The target is a bacterial protein containing a response regulatory domain. Its site is a patch where short strands and loops lie between two helices, with hydrophobic side chains in the middle and charged ones around the edge. The binder is a helical miniprotein of 79 residues. All structures and binding outcomes here are computed by a model, and none is measured.

Target sequence: MTASDTNRVRQSVVLLIAESPAASRELGEAIEALGCMCHAVHDLAQAENILTHYAPDCVVMNYATPDGHGAELIGLLRRRMMHKRTPIVLITGEITEVELERAIMHGIYAYLAKPFRVEELQRLVGAAIADYHTARLRKP

Starting binder: MKEELIEELEELYEELSELYKKLISSGNISNKIFYYKDQLELYKEILKDFKKGNSSEQKAKRYIIQMKVMIKFAKRKLQ

In the starting complex, the binder's second helix and the loop before it face the target helix that carries R123, L124, A127 and D131. The binder's third helix faces the other flank, formed by target E97, L100, E101 and I104. Both binder helices reach the stretch between these flanks, target I108 to Y111. Each design below is compared with the parent, meaning the best design up to that point.

The first design makes the change F73I in the binder's third helix, and predicted binding is reduced. The F73 ring lies against target I104, I108, Y109, A110 and Y111, while isoleucine reaches only I104. Nearby, binder V69 loses Y111, K72 loses I104, and K68 gives up its salt bridge to target E97. Isoleucine is hydrophobic but shorter and branched close to the backbone, so it probably cannot span this patch. The starting design remains the parent.

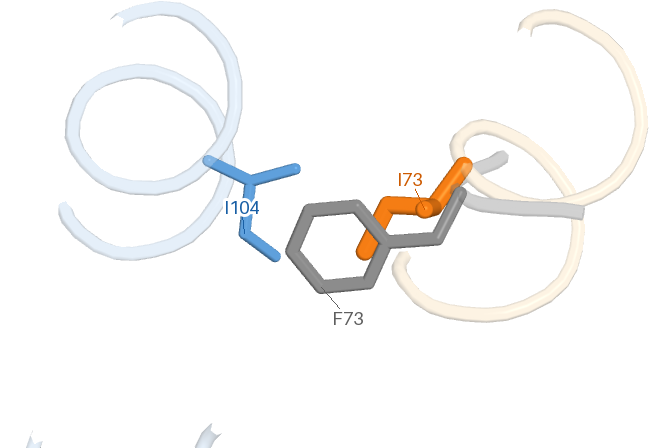
F73I beside target I104, with the old binder laid onto the new pose; in the close-ups the old side chain is gray, the new one orange and target residues blue. The close-ups each come from a single predicted structure, whose polar contacts are dashed; the text goes by what most predictions agree on, which may be fewer bonds.

With K77H, near the end of the third helix, the design ranks higher. Neither lysine nor histidine makes a lasting contact with the target, so any effect is presumably indirect. Elsewhere, the backbone of binder M70 gains a hydrogen bond to target Y111, while Q66 stops packing on Y111, K72 stops packing on I104, and the K68 salt bridge to E97 is lost. The helix may settle a little differently, but this mixture of gain and loss does not clearly explain the result. K77H is carried forward as the new parent.

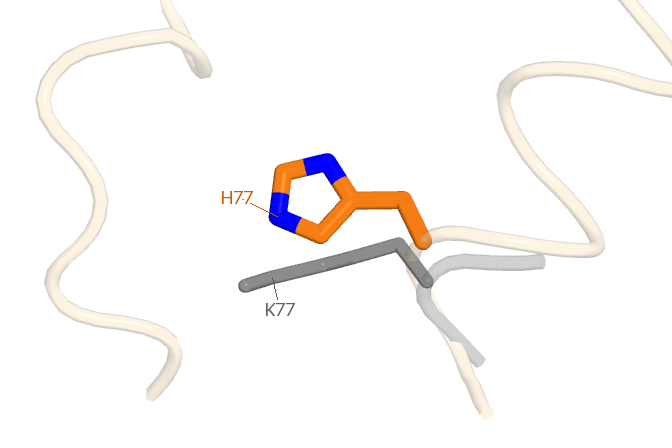
K77H, with no target residue near enough to be drawn.

S30E, in the loop before the second helix, makes the binder less likely to bind, by the model. The serine forms a hydrogen bond with target D131. Glutamate replaces that bond with a negative charge close to the aspartate's own, and the link from binder M70 to target Y111 also disappears. The lost bond and the repulsion could both contribute, and S30 stays.

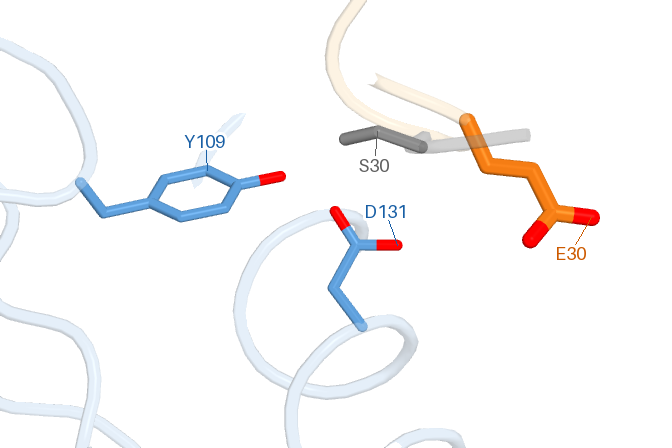
S30E with target Y109 and D131.

The next design carries F73M, and predicted binding is improved. Methionine keeps the phenylalanine's contacts with target I104, I108, A110 and Y111, dropping only Y109. Unlike isoleucine, it is long and unbranched, so it can extend across the patch. Its flexibility may let it fit the surface more comfortably than a rigid ring, although no new contact appears to account for the gain. The parent now holds both K77H and F73M.

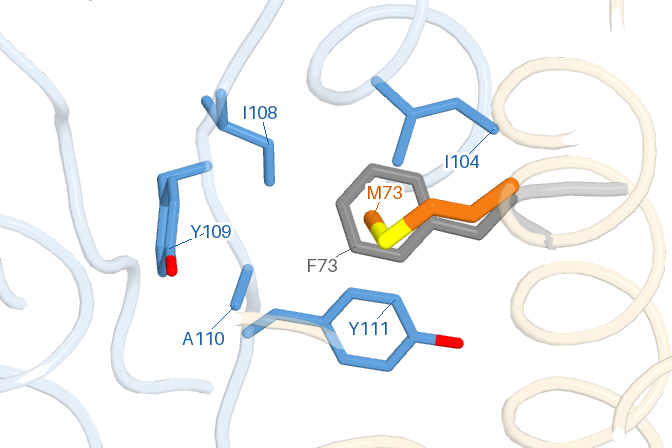
F73M with target I104, I108, Y109, A110 and Y111.

S26K, in the first helix, leaves predicted binding essentially unchanged. Neither residue holds a contact with the target, so the added length and positive charge appear to have nothing to act on. The change is not kept.

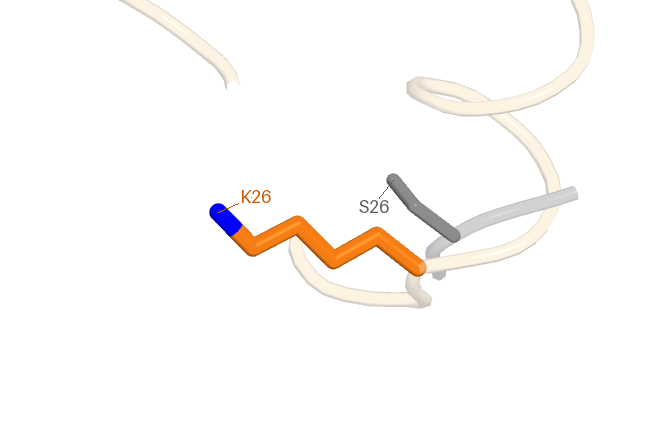
S26K, which has no target residue close enough to show.

The design with S30A in the loop ranks far lower. Alanine is serine without the hydroxyl, and it only grazes target D131 where serine forms a hydrogen bond. The M70 bond to target Y111 is lost too, and new contacts from binder F34 to L124 and from K68 to E97 do not make up the difference. Since alanine adds neither bulk nor charge, the hydroxyl itself seems to be what matters. The parent keeps its serine.

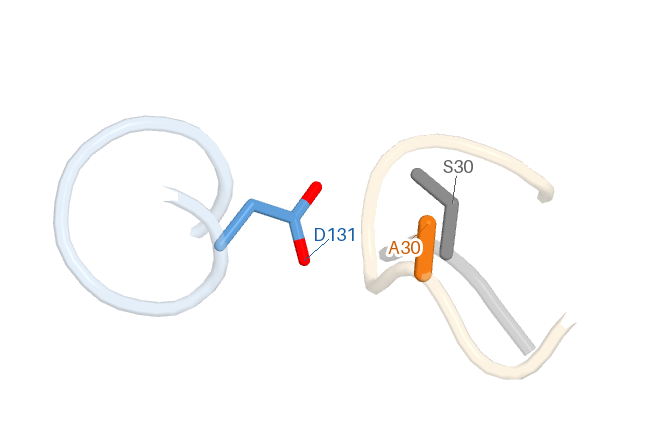
S30A next to target D131.

At the same position, S30K greatly reduces predicted binding. A lysine could in principle pair with target D131, but this one finds no stable partner. Backbone hydrogen bonds from binder N31 to D131, K32 to Y109 and M70 to Y111 all go, while F34 picks up L124. Glutamate, alanine and lysine all lose the serine's bond and all rank lower, which suggests that this spot needs a short hydrogen bond donor and that an opposite charge is no substitute. S30 is retained.

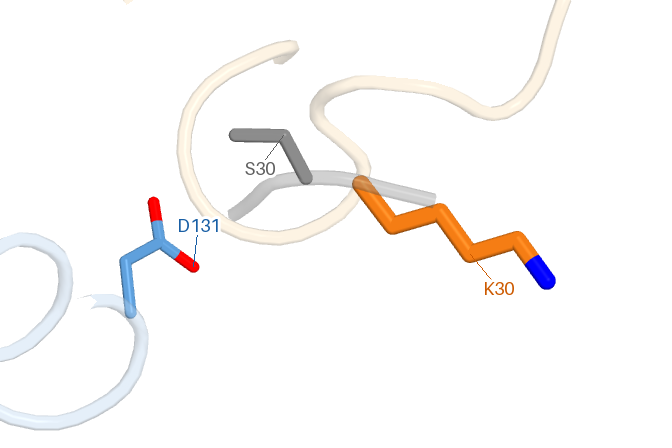
S30K next to target D131.

F34I, in the second helix, ranks about level with the parent. Isoleucine rests against target R123 just as phenylalanine does, and binder M73 loses its contact with A110 at no evident cost. An aromatic ring does not seem necessary at this edge of the site. With nothing gained, the parent stays as it is.

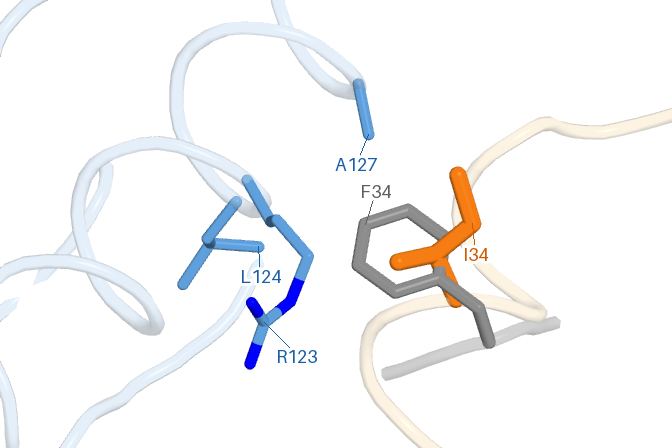
F34I with target R123, L124 and A127.

One turn along that helix, D38K leaves the design much less likely to bind, by the model. The aspartate forms a salt bridge with target R123, and lysine would face that arginine with a like charge. The binder shifts to a different pose, in which K38 and Y35 lie against target Y109, Q39 bonds to the backbone of Y111, and E45 takes over the pairing with R123. The move costs the S30 hydrogen bond and the N31 backbone bond to D131, along with N31's packing on A127. The original salt bridge probably helps hold the second helix in register, and D38 is kept.

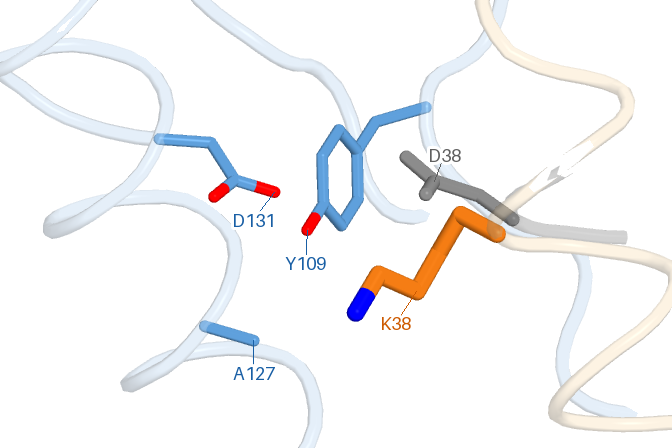
D38K with target Y109, A127 and D131, the old binder laid onto the new pose.

For Y35F, also in the second helix, predicted binding is sharply reduced. The tyrosine packs against target A110, Y111 and L124, and its hydroxyl bonds to the backbone of Y111. Phenylalanine still meets A110 and L124 but loses both interactions with Y111. Binder M70 also loses its bond to that residue, while F34 gains L124. The two side chains differ only by the hydroxyl, so it likely anchors the ring by satisfying a backbone polar group on the target strand. The change is dropped.

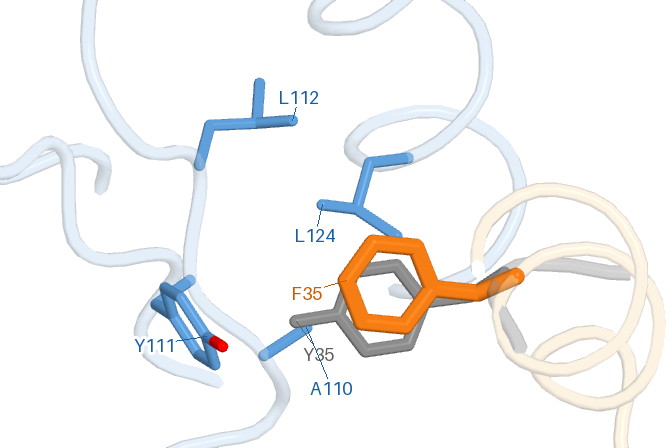
Y35F with target A110, Y111, L112 and L124.

The design carrying R62D in the third helix ranks lower. The arginine only brushes target E94, and the aspartate has no persistent contact at all. So slight a contact explains little, but turning a positive charge negative near a glutamate may replace a loose attraction with repulsion. R62 remains in the parent.

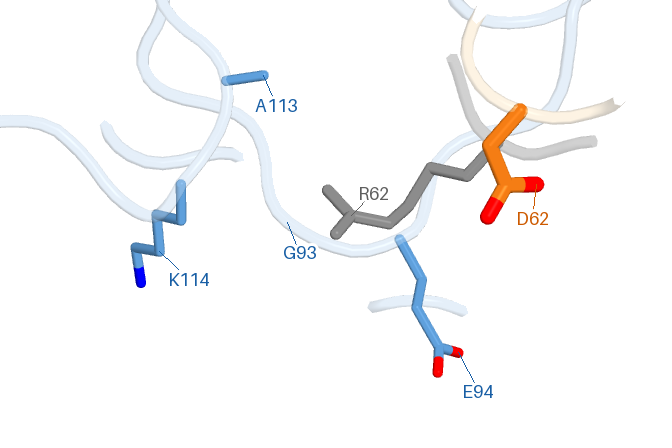
R62D with target G93, E94, A113 and K114.

With F34Y, back in the second helix, predicted binding hardly moves. The phenylalanine's packing on target R123 is lost, and tyrosine makes no regular contact in its place. Taken with the isoleucine result, this suggests that position 34 contributes little, even though it sits at the interface. The parent is unchanged.

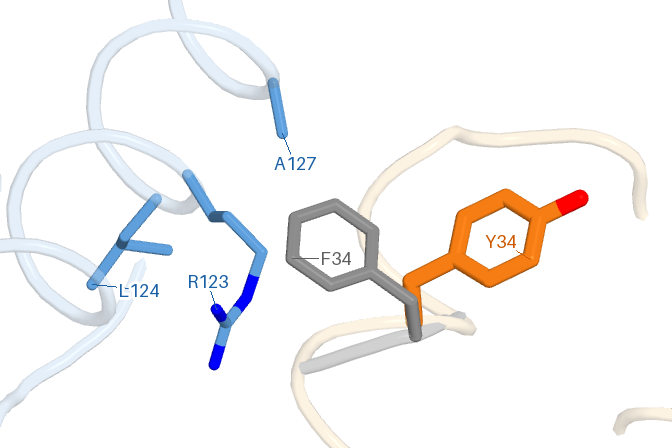
F34Y with target R123, L124 and A127.

K32L, near the start of the second helix, is less likely to bind, by the model. The lysine packs against target Y109 and hydrogen bonds with it through both its side chain and its backbone. Leucine keeps the packing but loses these bonds, and its backbone bonds to D131 instead. The surroundings rearrange: binder G27, N31 and F34 gain contacts with target R138, A130 and L124, respectively, while S30 lets go of D131 and Y35 and Q66 each lose an interaction with Y111. The new contacts appear to be worth less than the ones they replace, and K32 stays.

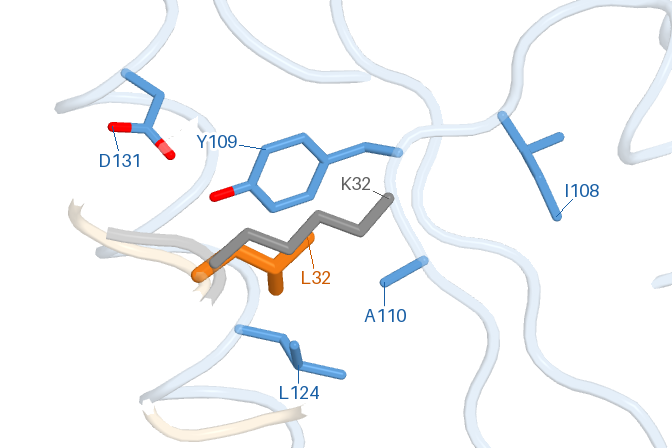
K32L with target I108, Y109, A110, L124 and D131.

K32H, at the same position, ranks far below the parent. Histidine still packs on target Y109 and bonds to its backbone, but the bond from the binder's own backbone is gone. As with leucine, S30 loses D131 and Y35 stops packing on Y111. Lysine's long, slender chain may be what lets it engage Y109 without displacing these neighbors. The contacts do not make clear why histidine fares worse than leucine. This change is also set aside.

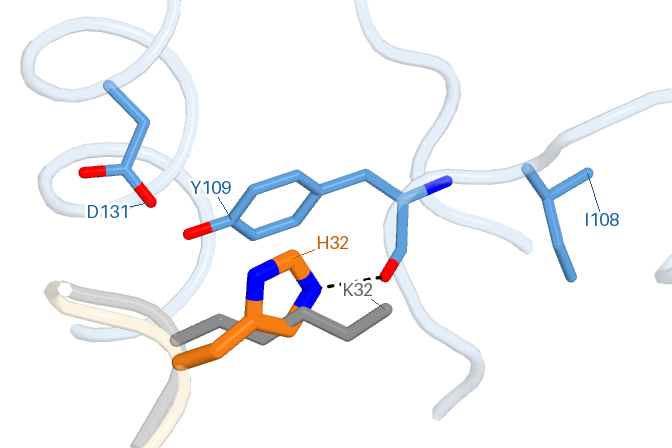
K32H with target I108, Y109 and D131.

Y35M, in the second helix, lowers predicted binding by a wide margin. The model cannot place this binder on the target with confidence, so no new contacts can be described. Methionine has neither the ring that lies against target A110, Y111 and L124 nor the hydroxyl that bonds to the Y111 backbone. As with phenylalanine, hydrophobic character alone seems insufficient, and the tyrosine is kept.

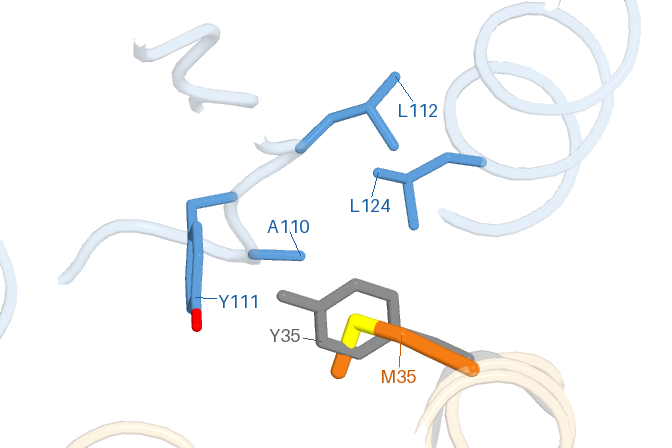
Y35M with target A110, Y111, L112 and L124.

Toward the end of the third helix, R76N gives much the same ranking as the parent. In the starting design this arginine bonds to the backbone of target I104, but in the parent it only skims I104 and M105. Asparagine likewise skims I104, so there is probably little to lose. The change is not carried forward.

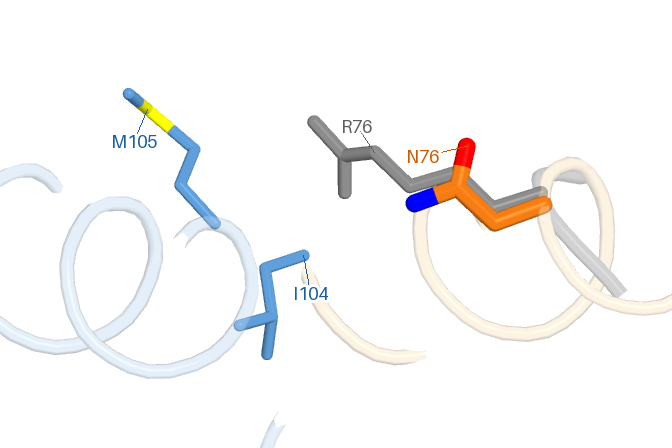
R76N with target I104 and M105.

M73S, in the same helix, makes the design far less likely to bind, by the model. Small, polar serine keeps none of the methionine's contacts with target I104, I108, A110 and Y111, and binder K32 loses its backbone bond to Y109. Across the residues tried here, methionine and phenylalanine cover the patch, isoleucine reaches one edge, and serine misses it. That order suggests the position needs a hydrophobic side chain with enough reach. M73 stays.

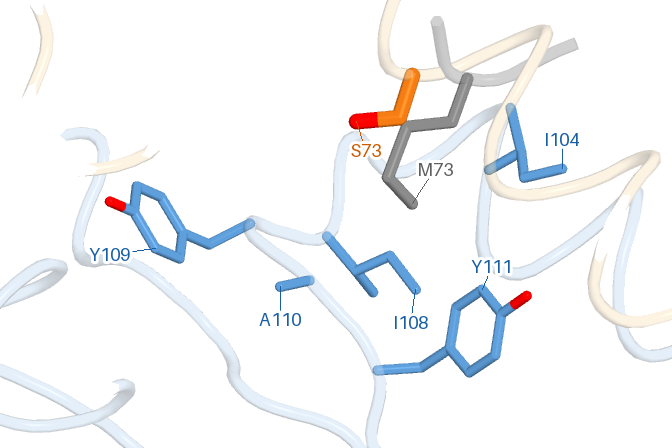
M73S with target I104, I108, Y109, A110 and Y111.

The best design overall is the starting binder with K77H and F73M. It ranks far higher than the start, and the model is confident in its interface.

Final binder: MKEELIEELEELYEELSELYKKLISSGNISNKIFYYKDQLELYKEILKDFKKGNSSEQKAKRYIIQMKVMIKMAKRHLQ

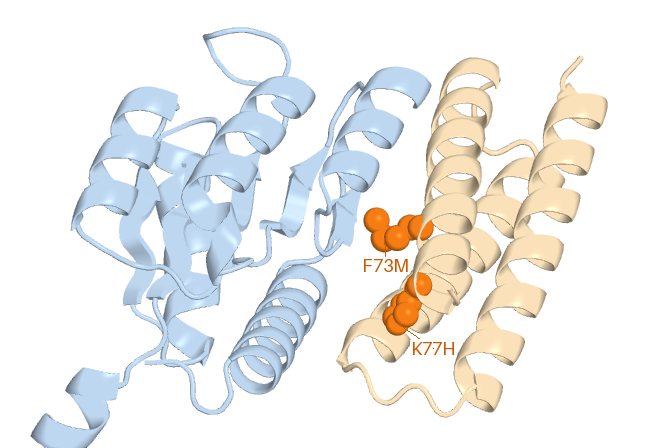
The whole final complex, with the target pale blue, the binder pale orange and the side chains that differ from the start as orange spheres.

On this target, the predictions favor a hydrophobic center held in place by specific polar contacts. Binder position 73 needs a long nonpolar side chain to cover target I104, I108, A110 and Y111, with methionine the best of those tried. Position 35 needs tyrosine, whose ring packs into the site and whose hydroxyl reaches the Y111 backbone. Around them, the model prefers serine at 30 for target D131, lysine at 32 for Y109 and aspartate at 38 for R123. Arginine is preferred to aspartate at 62, and histidine to lysine at 77, though neither has a firm contact to explain it.

In the final model, binder N31 also holds D131, Q66, V69 and M70 gather around Y111, and K72 pairs with E97 and E101, but these positions are not tested by any change. Positions 26, 34 and 76 tolerate the substitutions tried. The predictions argue against shorter or polar side chains at 73, removing the hydroxyl at 30 or 35, replacing the lysine at 32 with leucine or histidine, and placing a like charge opposite target R123 or D131.